Client: One tyrosine on a strand of my target, a SET domain-containing protein from metagenomes, lies among several side chains of my antibody Fv. How should I read mutations across this interface?

Target: MSILVPQNIDDIICNSVYTKETENGHAVFANHDIKKGDLIERGLARIVPLDGHDCQYCFTWSEDRTKWALCSGYATFYNTSKNANTVMNRDFEKYTFEIYAKTDISKHTELTHTYRSLGWRKCFSELDKTL

Starting Fv: VH: EVQLVESGGGLVQPGGSLRLSCAASGFTISNIFMHWVRQAPGKGLEWVAYINSRIDLDSYADSVKGRFTISADTSKNTAYLQMNSLRAEDTAVYYCARGSSITSYYFAYWGQGTLVTVSS VL: DIQMTQSPSSLSASVGDRVTITCRASQSIKRYLAWYQQKPGKAPKLLIYSASNLQSGVPSRFSGSRSGTDFTLTISSLQPEDFATYYCQQYYVTRRGFTFGQGTKVEIK

Computed backbone of the complex, before any changes:
Amino acid sequence: MSILVPQNIDDIICNSVYTKETENGHAVFANHDIKKGDLIERGLARIVPLDGHDCQYCFTWSEDRTKWALCSGYATFYNTSKNANTVMNRDFEKYTFEIYAKTDISKHTELTHTYRSLGWRKCFSELDKTL
Amino acid sequence: EVQLVESGGGLVQPGGSLRLSCAASGFTISNIFMHWVRQAPGKGLEWVAYINSRIDLDSYADSVKGRFTISADTSKNTAYLQMNSLRAEDTAVYYCARGSSITSYYFAYWGQGTLVTVSS
Amino acid sequence: DIQMTQSPSSLSASVGDRVTITCRASQSIKRYLAWYQQKPGKAPKLLIYSASNLQSGVPSRFSGSRSGTDFTLTISSLQPEDFATYYCQQYYVTRRGFTFGQGTKVEIK
Repeated sequence: MSILVPQNIDDIICNSVYTKETENGHAVFANHDIKKGDLIERGLARIVPLDGHDCQYCFTWSEDRTKWALCSGYATFYNTSKNANTVMNRDFEKYTFEIYAKTDISKHTELTHTYRSLGWRKCFSELDKTL
Repeated sequence: EVQLVESGGGLVQPGGSLRLSCAASGFTISNIFMHWVRQAPGKGLEWVAYINSRIDLDSYADSVKGRFTISADTSKNTAYLQMNSLRAEDTAVYYCARGSSITSYYFAYWGQGTLVTVSS
Repeated sequence: DIQMTQSPSSLSASVGDRVTITCRASQSIKRYLAWYQQKPGKAPKLLIYSASNLQSGVPSRFSGSRSGTDFTLTISSLQPEDFATYYCQQYYVTRRGFTFGQGTKVEIK
């Protein structure tokens, strides 16, 4: 059985963030002060049969980047940045992910991350040039 | 079999420096959080630092921030703790530790510890 | 910061006794609590993770429970090898860092 089902509500942690609609769509913000190395989110991932080259909401879910997943919580709402203040840690075998602070982050600061596939996934090709 | 072997402890004067090593076997340190945890003589456990090379992230306890540096050499499968500006209160047994999985933070595996004594 | 308050700091007990050690978190840490046993001169040994899950190879006389921010380690029938110091550890990393309780020494009566 390859479908992962949450076993406990504590398997998903997403209470350190909030979303706000901006001129450029939704963005994710810190709900309190966060220190470098703190966990911001924990969640679950589901493998999808989609080609992630055409889906900006997908995350790579294998070391060879041949599998794709959708992640729970707020993960798809983070805007991308080459100088991102967060990083995702993925457990490809347990279908879990975590998002950590790369720097100290003040309350109400926007949270951003770097998509690992930004430079070679065609749905991001124009964005990669501007970053 | 997962094994962690610390080395590099010893006697050092206040203000001095020391580098601890944690040689790992049975797993690849680049894929997991590696931790240092210390215990002063007759005292409790204190978390010191972690590193995860896969996501290029490290973190430190406030008591050591700015003085200690955690690093990893993935080609040697070894984590290090560089300790500078040592103080008497840094005297402790230093353990390296890891969780049971890539995203686990309870410490299922520990080394034997290496003693650091900071004394005139 | 999350603070872990462990009680009692020490206790004396006899072989066969039921022993209870408590740990209180200063705020919610959900189920992210571990228990460790440490004997003199040895590294800590993991007993319980996720508040109540027994680590592989740990005797079934050890159990953990949670009520809100209060966590309990129970040894149902103390054995000679159980005289040691016990530590709790929170690992709810959506807050600040990792914190150990100060320890509980279980001594022979």

Consultant: That is target Tyr100, numbering sequentially along each chain. I label antibody residues heavy-chain or light-chain; all others are the target's. Every structure and binding effect here comes from a model, with nothing measured. Each design is compared with the running best, initially your starting Fv.

Client: What happens with light-chain K30Y and R31A?

Consultant: Predicted binding is reduced. In light-chain CDR1, Lys30 packs against target Asp10, while Arg31 touches Asn8, hydrogen-bonds through its backbone to Asp10 and forms a salt bridge with Asp11. The new tyrosine and alanine only graze Asn15 and Ile9, and light-chain Tyr32 loses its bond to the Asp10 backbone. Stripping positive charge beside this acidic patch may be the cost.

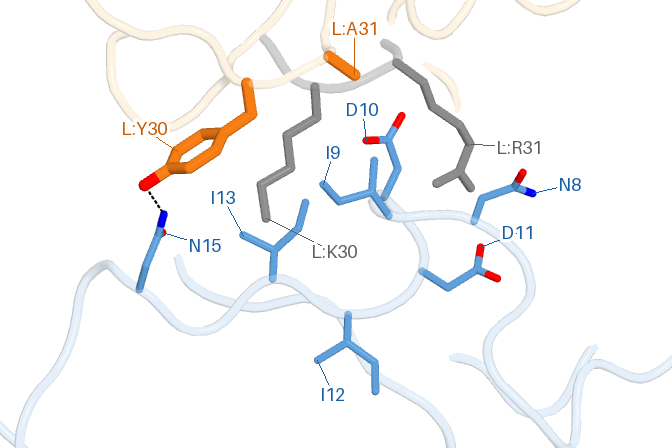
Light-chain K30Y and R31A near target Asn8, Asp10, Asp11 and Asn15, with old side chains gray, new ones orange and target residues blue. Each close-up shows one of several predicted models, with close polar atoms joined by dashes; the text follows the consensus of the predictions, so the two can differ.

Client: And heavy-chain R54I, S59N and S101Q?

Consultant: The design is predicted to bind far more weakly, and the model cannot place it reliably. Heavy-chain Arg54, in CDR2, pairs with target Glu63 and bonds to the Arg90 backbone, which an isoleucine side chain cannot do. Both serines only skim the target, so losing the arginine is a plausible but unisolated cause.

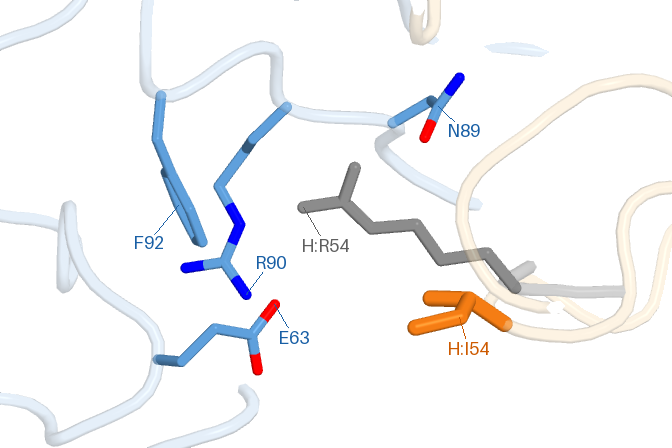
Heavy-chain R54I near target Glu63 and Arg90.

Client: What about heavy-chain Y105H?

Consultant: Predicted binding is improved, making this the running best. The CDR3 tyrosine packs on target Tyr100 and hydrogen-bonds to it; histidine keeps just the bond. Heavy-chain Tyr50 also stops packing on Gly37. A smaller polar ring may fit more comfortably, though the contacts alone don't explain the gain.

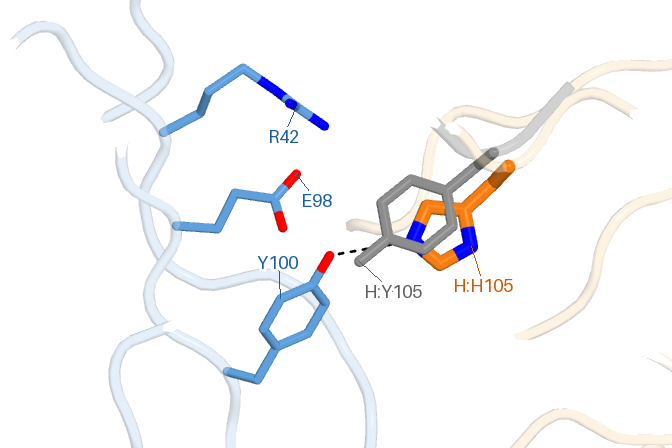
Heavy-chain Y105H beside target Tyr100, Glu98 and Arg42.

Client: How does light-chain R31E fare?

Consultant: It is predicted to be deleterious. The arginine rests against target Asn8 and Asp10, with a backbone bond to the latter, whereas glutamate hardly reaches Asp10. Repulsion from that aspartate and neighboring Asp11 probably contributes.

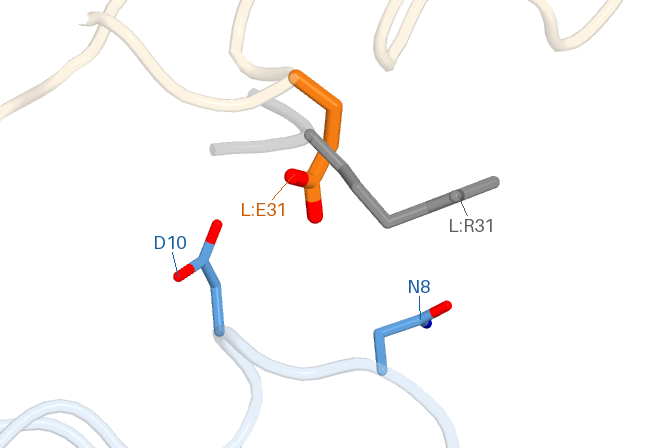
Light-chain R31E near target Asn8 and Asp10.

Client: And light-chain R31I?

Consultant: This design is predicted to bind more weakly. Isoleucine retains the backbone bond and packing with target Asp10 but loses Asn8. Since an uncharged replacement also falls short, arginine's reach and positive charge seem useful in themselves.

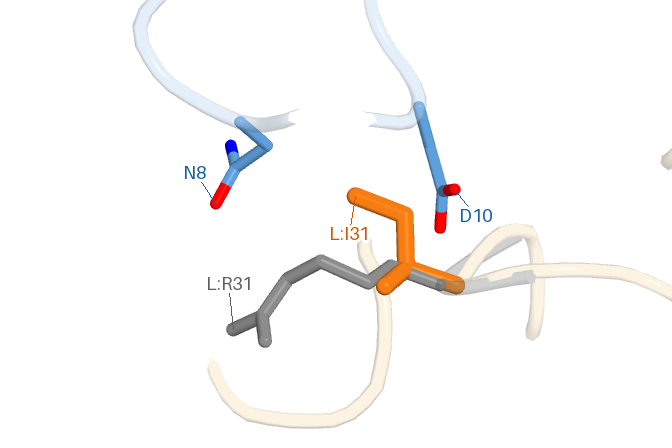
Light-chain R31I near target Asn8 and Asp10.

Client: What of heavy-chain T103N with light-chain K30L and T94F?

Consultant: Predicted binding is essentially unchanged, so the running best stays. In heavy-chain CDR3, asparagine keeps threonine's packing on target Glu98 and adds hydrogen bonding to Asn89. Light-chain Leu30 touches Ile13 instead of Asp10. In light-chain CDR3, Phe94 extends threonine's Leu39 contact to Ile13, Ile40 and Glu41. The broader contact brings no net gain.

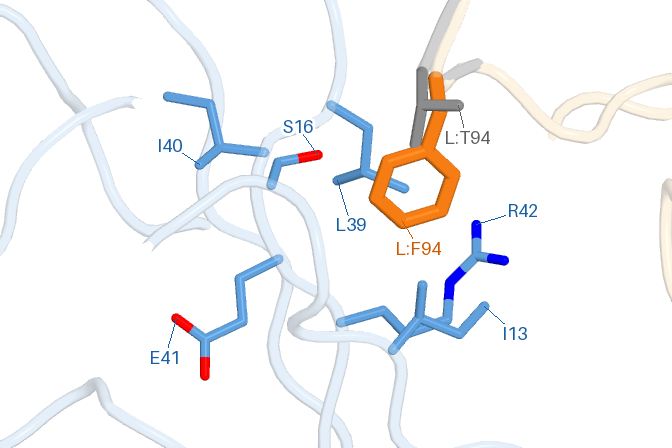
Light-chain T94F among target Ile13, Leu39, Ile40 and Glu41.

Client: How about heavy-chain I55M and D58T with light-chain K30A?

Consultant: Predicted binding is sharply reduced, and no dependable arrangement of the complex emerges. In heavy-chain CDR2, Ile55 packs on target Val87 and Asn89, and Asp58 pairs with Lys36; light-chain Lys30 touches Asp10. Threonine cannot keep the salt bridge, and flexible methionine may fit the strand less well, but the effects cannot be separated.

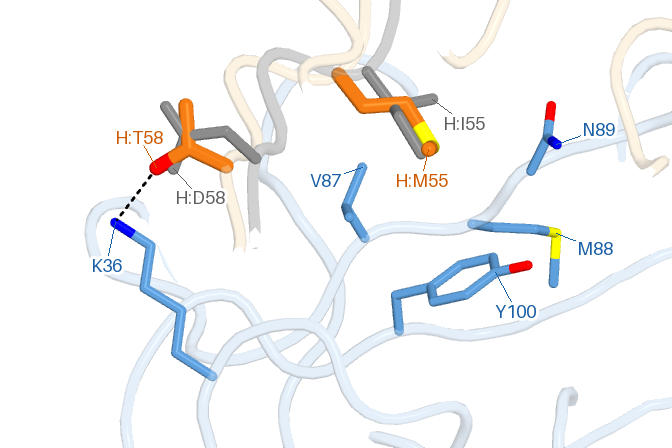
Heavy-chain I55M and D58T near target Lys36, Val87 and Asn89.

Client: And heavy-chain L57F?

Consultant: The mutation is predicted to be deleterious. This CDR2 leucine lies against target Lys36, Gly37 and Tyr100. Phenylalanine trades Lys36 for Val87 and Ala101. Heavy-chain CDR3 gains contacts, but light-chain Val93 and Thr94 lose Leu39, suggesting that the bulkier ring shifts the whole Fv.

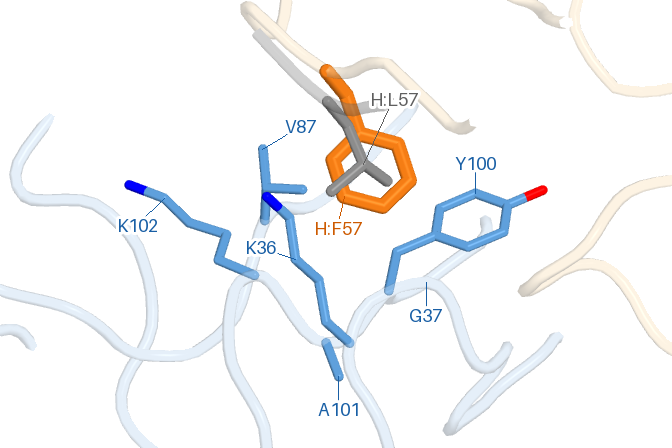
Heavy-chain L57F among target Lys36, Gly37, Val87, Tyr100 and Ala101.

Client: What do light-chain V93G and R95Y do?

Consultant: The design is predicted to bind more tightly and becomes the running best. In CDR3, glycine gives up valine's packing on target Leu39 but keeps the bond between their backbones. Tyrosine packs on His32, where arginine only brushed Asp38. Light-chain Lys30 and Tyr32 also gain contacts with Ile12 and Arg42, respectively. The loop may settle better, though neither mutation can take sole credit.

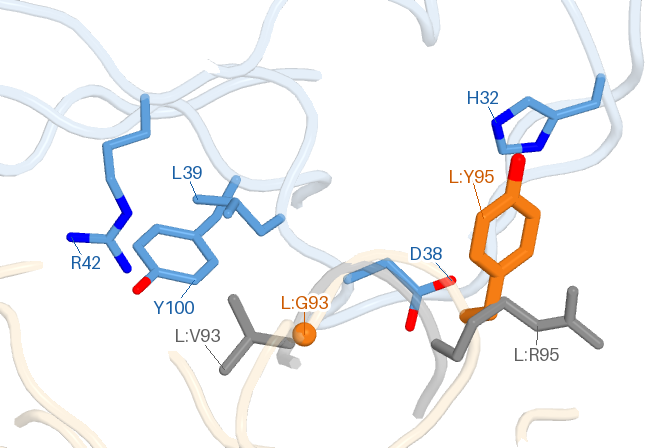
Light-chain V93G and R95Y near target His32, Asp38 and Leu39.

Client: What if light-chain Y95G follows?

Consultant: It is predicted to be neutral, and the tyrosine stays. Glycine loses target His32 and barely meets Asp38. Light-chain Arg96 loses its backbone bond to Asp38, while heavy-chain Asp62, in the framework, gains a salt bridge with Lys35. The His32 packing thus looks dispensable, or its loss is offset.

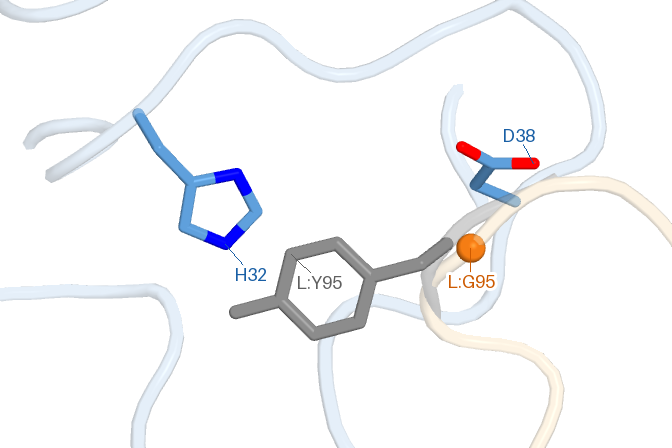
Light-chain Y95G near target His32 and Asp38.

Client: And heavy-chain I102V with light-chain K30G and R96G?

Consultant: Predicted binding is improved, and all three mutations enter the running best. In heavy-chain CDR3, valine keeps isoleucine's backbone bond to target Asn89 and packing on Asp91. Light-chain Gly30 sheds lysine's contacts with Asp10, Ile12 and Ile13. Light-chain Gly96 keeps the backbone bond to Asp38 while removing a positive charge beside Lys35, which now pairs with heavy-chain Asp62. Relieved repulsion is a reasonable explanation, though no design isolates it.

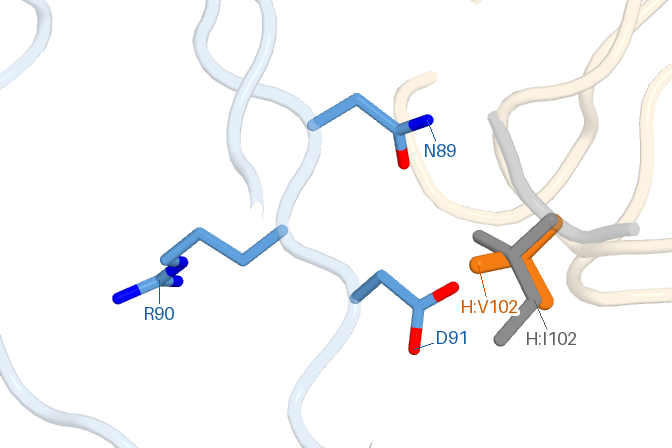
Heavy-chain I102V beside target Asn89 and Asp91.

Client: What about heavy-chain V102T?

Consultant: Predicted binding is about unchanged, so valine remains. Threonine, similar in shape, preserves the backbone bond to target Asn89 and replaces packing on Asp91 with a hydrogen bond. That bond may only repay the cost of taking the polar groups out of water.

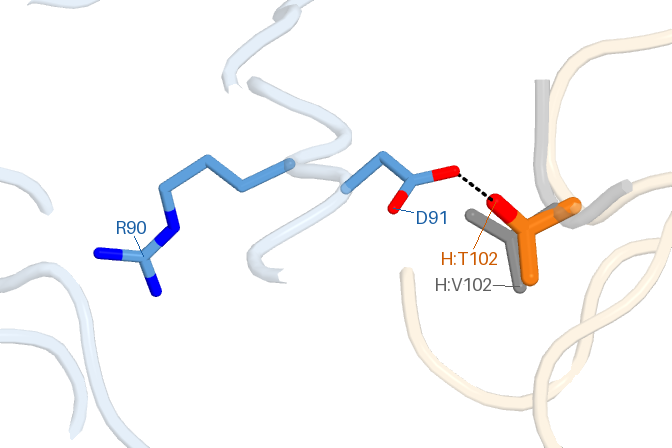
Heavy-chain V102T beside target Asp91.

Client: How do heavy-chain I55F and light-chain G93L fare?

Consultant: The pair is predicted to be strongly deleterious. Phenylalanine adds target Met88 to isoleucine's Val87 and Asn89 contacts. Leucine keeps glycine's backbone bond to Leu39 and adds packing on Leu39 and Tyr100. However, heavy-chain Leu57 leaves Lys36 and Gly37, and heavy-chain Asp62 loses Lys35. The added bulk may pry the Fv off that target loop.

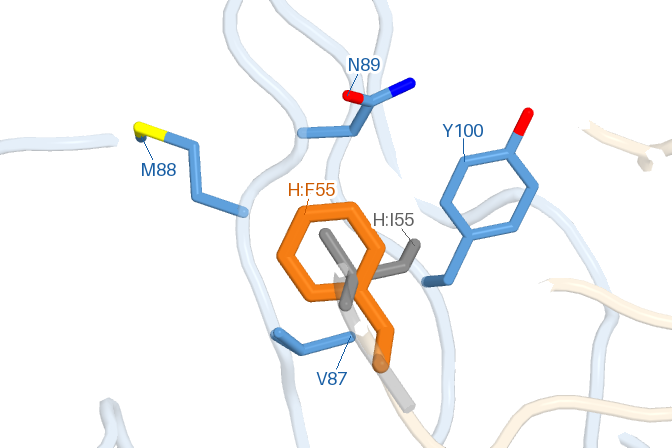
Heavy-chain I55F near target Val87, Met88 and Asn89.

Client: And heavy-chain F33K with light-chain Y32Q and G93S?

Consultant: This design is predicted to bind much more weakly. In heavy-chain CDR1, lysine packs on target Tyr100 as phenylalanine did, adding a hydrogen bond there and a salt bridge with Glu98. Light-chain Ser93 keeps the Leu39 backbone bond. Light-chain Gln32 retains packing on Asp10 but loses tyrosine's bond to that residue's backbone and its contacts with Ile13 and Arg42. Losing either aromatic ring could outweigh the new polar interactions.

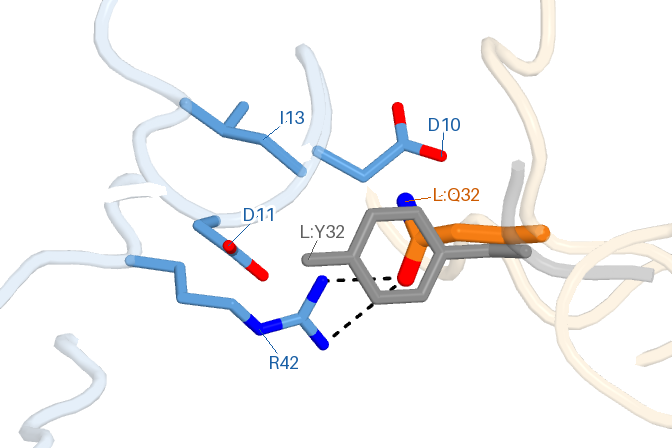
Light-chain Y32Q near target Asp10, Ile13 and Arg42.

Client: What about heavy-chain S101A and H105V with light-chain Y92R?

Consultant: Predicted binding is reduced. In the CDR3 loops, heavy-chain Ala101 still packs on target Lys94, and light-chain Arg92 still packs on Ile13. Heavy-chain Val105, however, loses histidine's bond to Tyr100 and makes no lasting contact, while heavy-chain Leu57 leaves Gly37. The missing bond is a likely contributor, as is placing a charge against hydrophobic Ile13.

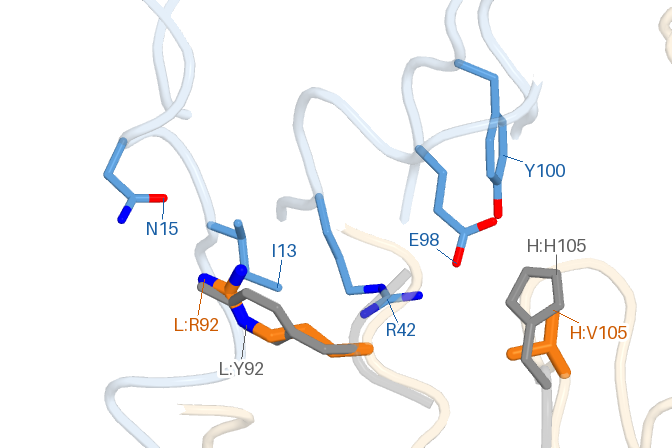
Light-chain Y92R and heavy-chain H105V near target Ile13 and Tyr100.

Client: Which design is best overall?

Consultant: The one carrying heavy-chain I102V and Y105H with light-chain K30G, V93G, R95Y and R96G. It is predicted to bind far more tightly than the starting Fv, with a confidently modelled interface.

Final Fv: VH: EVQLVESGGGLVQPGGSLRLSCAASGFTISNIFMHWVRQAPGKGLEWVAYINSRIDLDSYADSVKGRFTISADTSKNTAYLQMNSLRAEDTAVYYCARGSSVTSHYFAYWGQGTLVTVSS VL: DIQMTQSPSSLSASVGDRVTITCRASQSIGRYLAWYQQKPGKAPKLLIYSASNLQSGVPSRFSGSRSGTDFTLTISSLQPEDFATYYCQQYYGTYGGFTFGQGTKVEIK

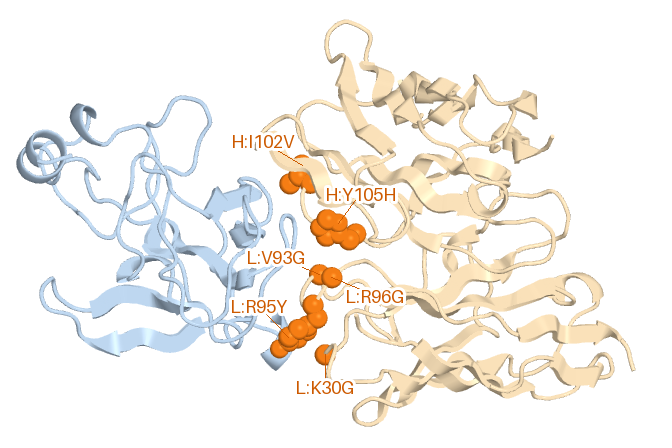
The whole final complex, with the target pale blue, the binder pale orange and side chains that differ from the start as orange spheres.

Client: So what does this target want from a binder?

Consultant: Around target Tyr100, the predictions favor heavy-chain Phe33 and Leu57 for packing and a compact hydrogen-bonding ring, histidine, at heavy-chain 105. Along the strand bearing Val87 and Asn89, they favor heavy-chain Ile55 and a small branched residue, valine or threonine, at heavy-chain 102.

They also favor complementary charges: heavy-chain Arg54 against Glu63, heavy-chain Asp58 and Asp62 against Lys36 and Lys35, and light-chain Arg31 near Asn8 and Asp10. Light-chain Tyr32 and Tyr92 cover Ile13, while glycines at light-chain 93 and 96 suffice for backbone bonds to Leu39 and Asp38. Light-chain 95 accepts tyrosine or glycine.

The clearest things to avoid are replacing light-chain Arg31 with an acidic or aliphatic residue and enlarging heavy-chain Leu57 to phenylalanine. More tentatively, since the evidence comes from combined mutations, the predictions disfavor bulk at heavy-chain 55 and light-chain 93, positive charge beside target Lys35, and giving up the heavy-chain CDR2 salt bridges or the aromatic rings against Tyr100 and Ile13.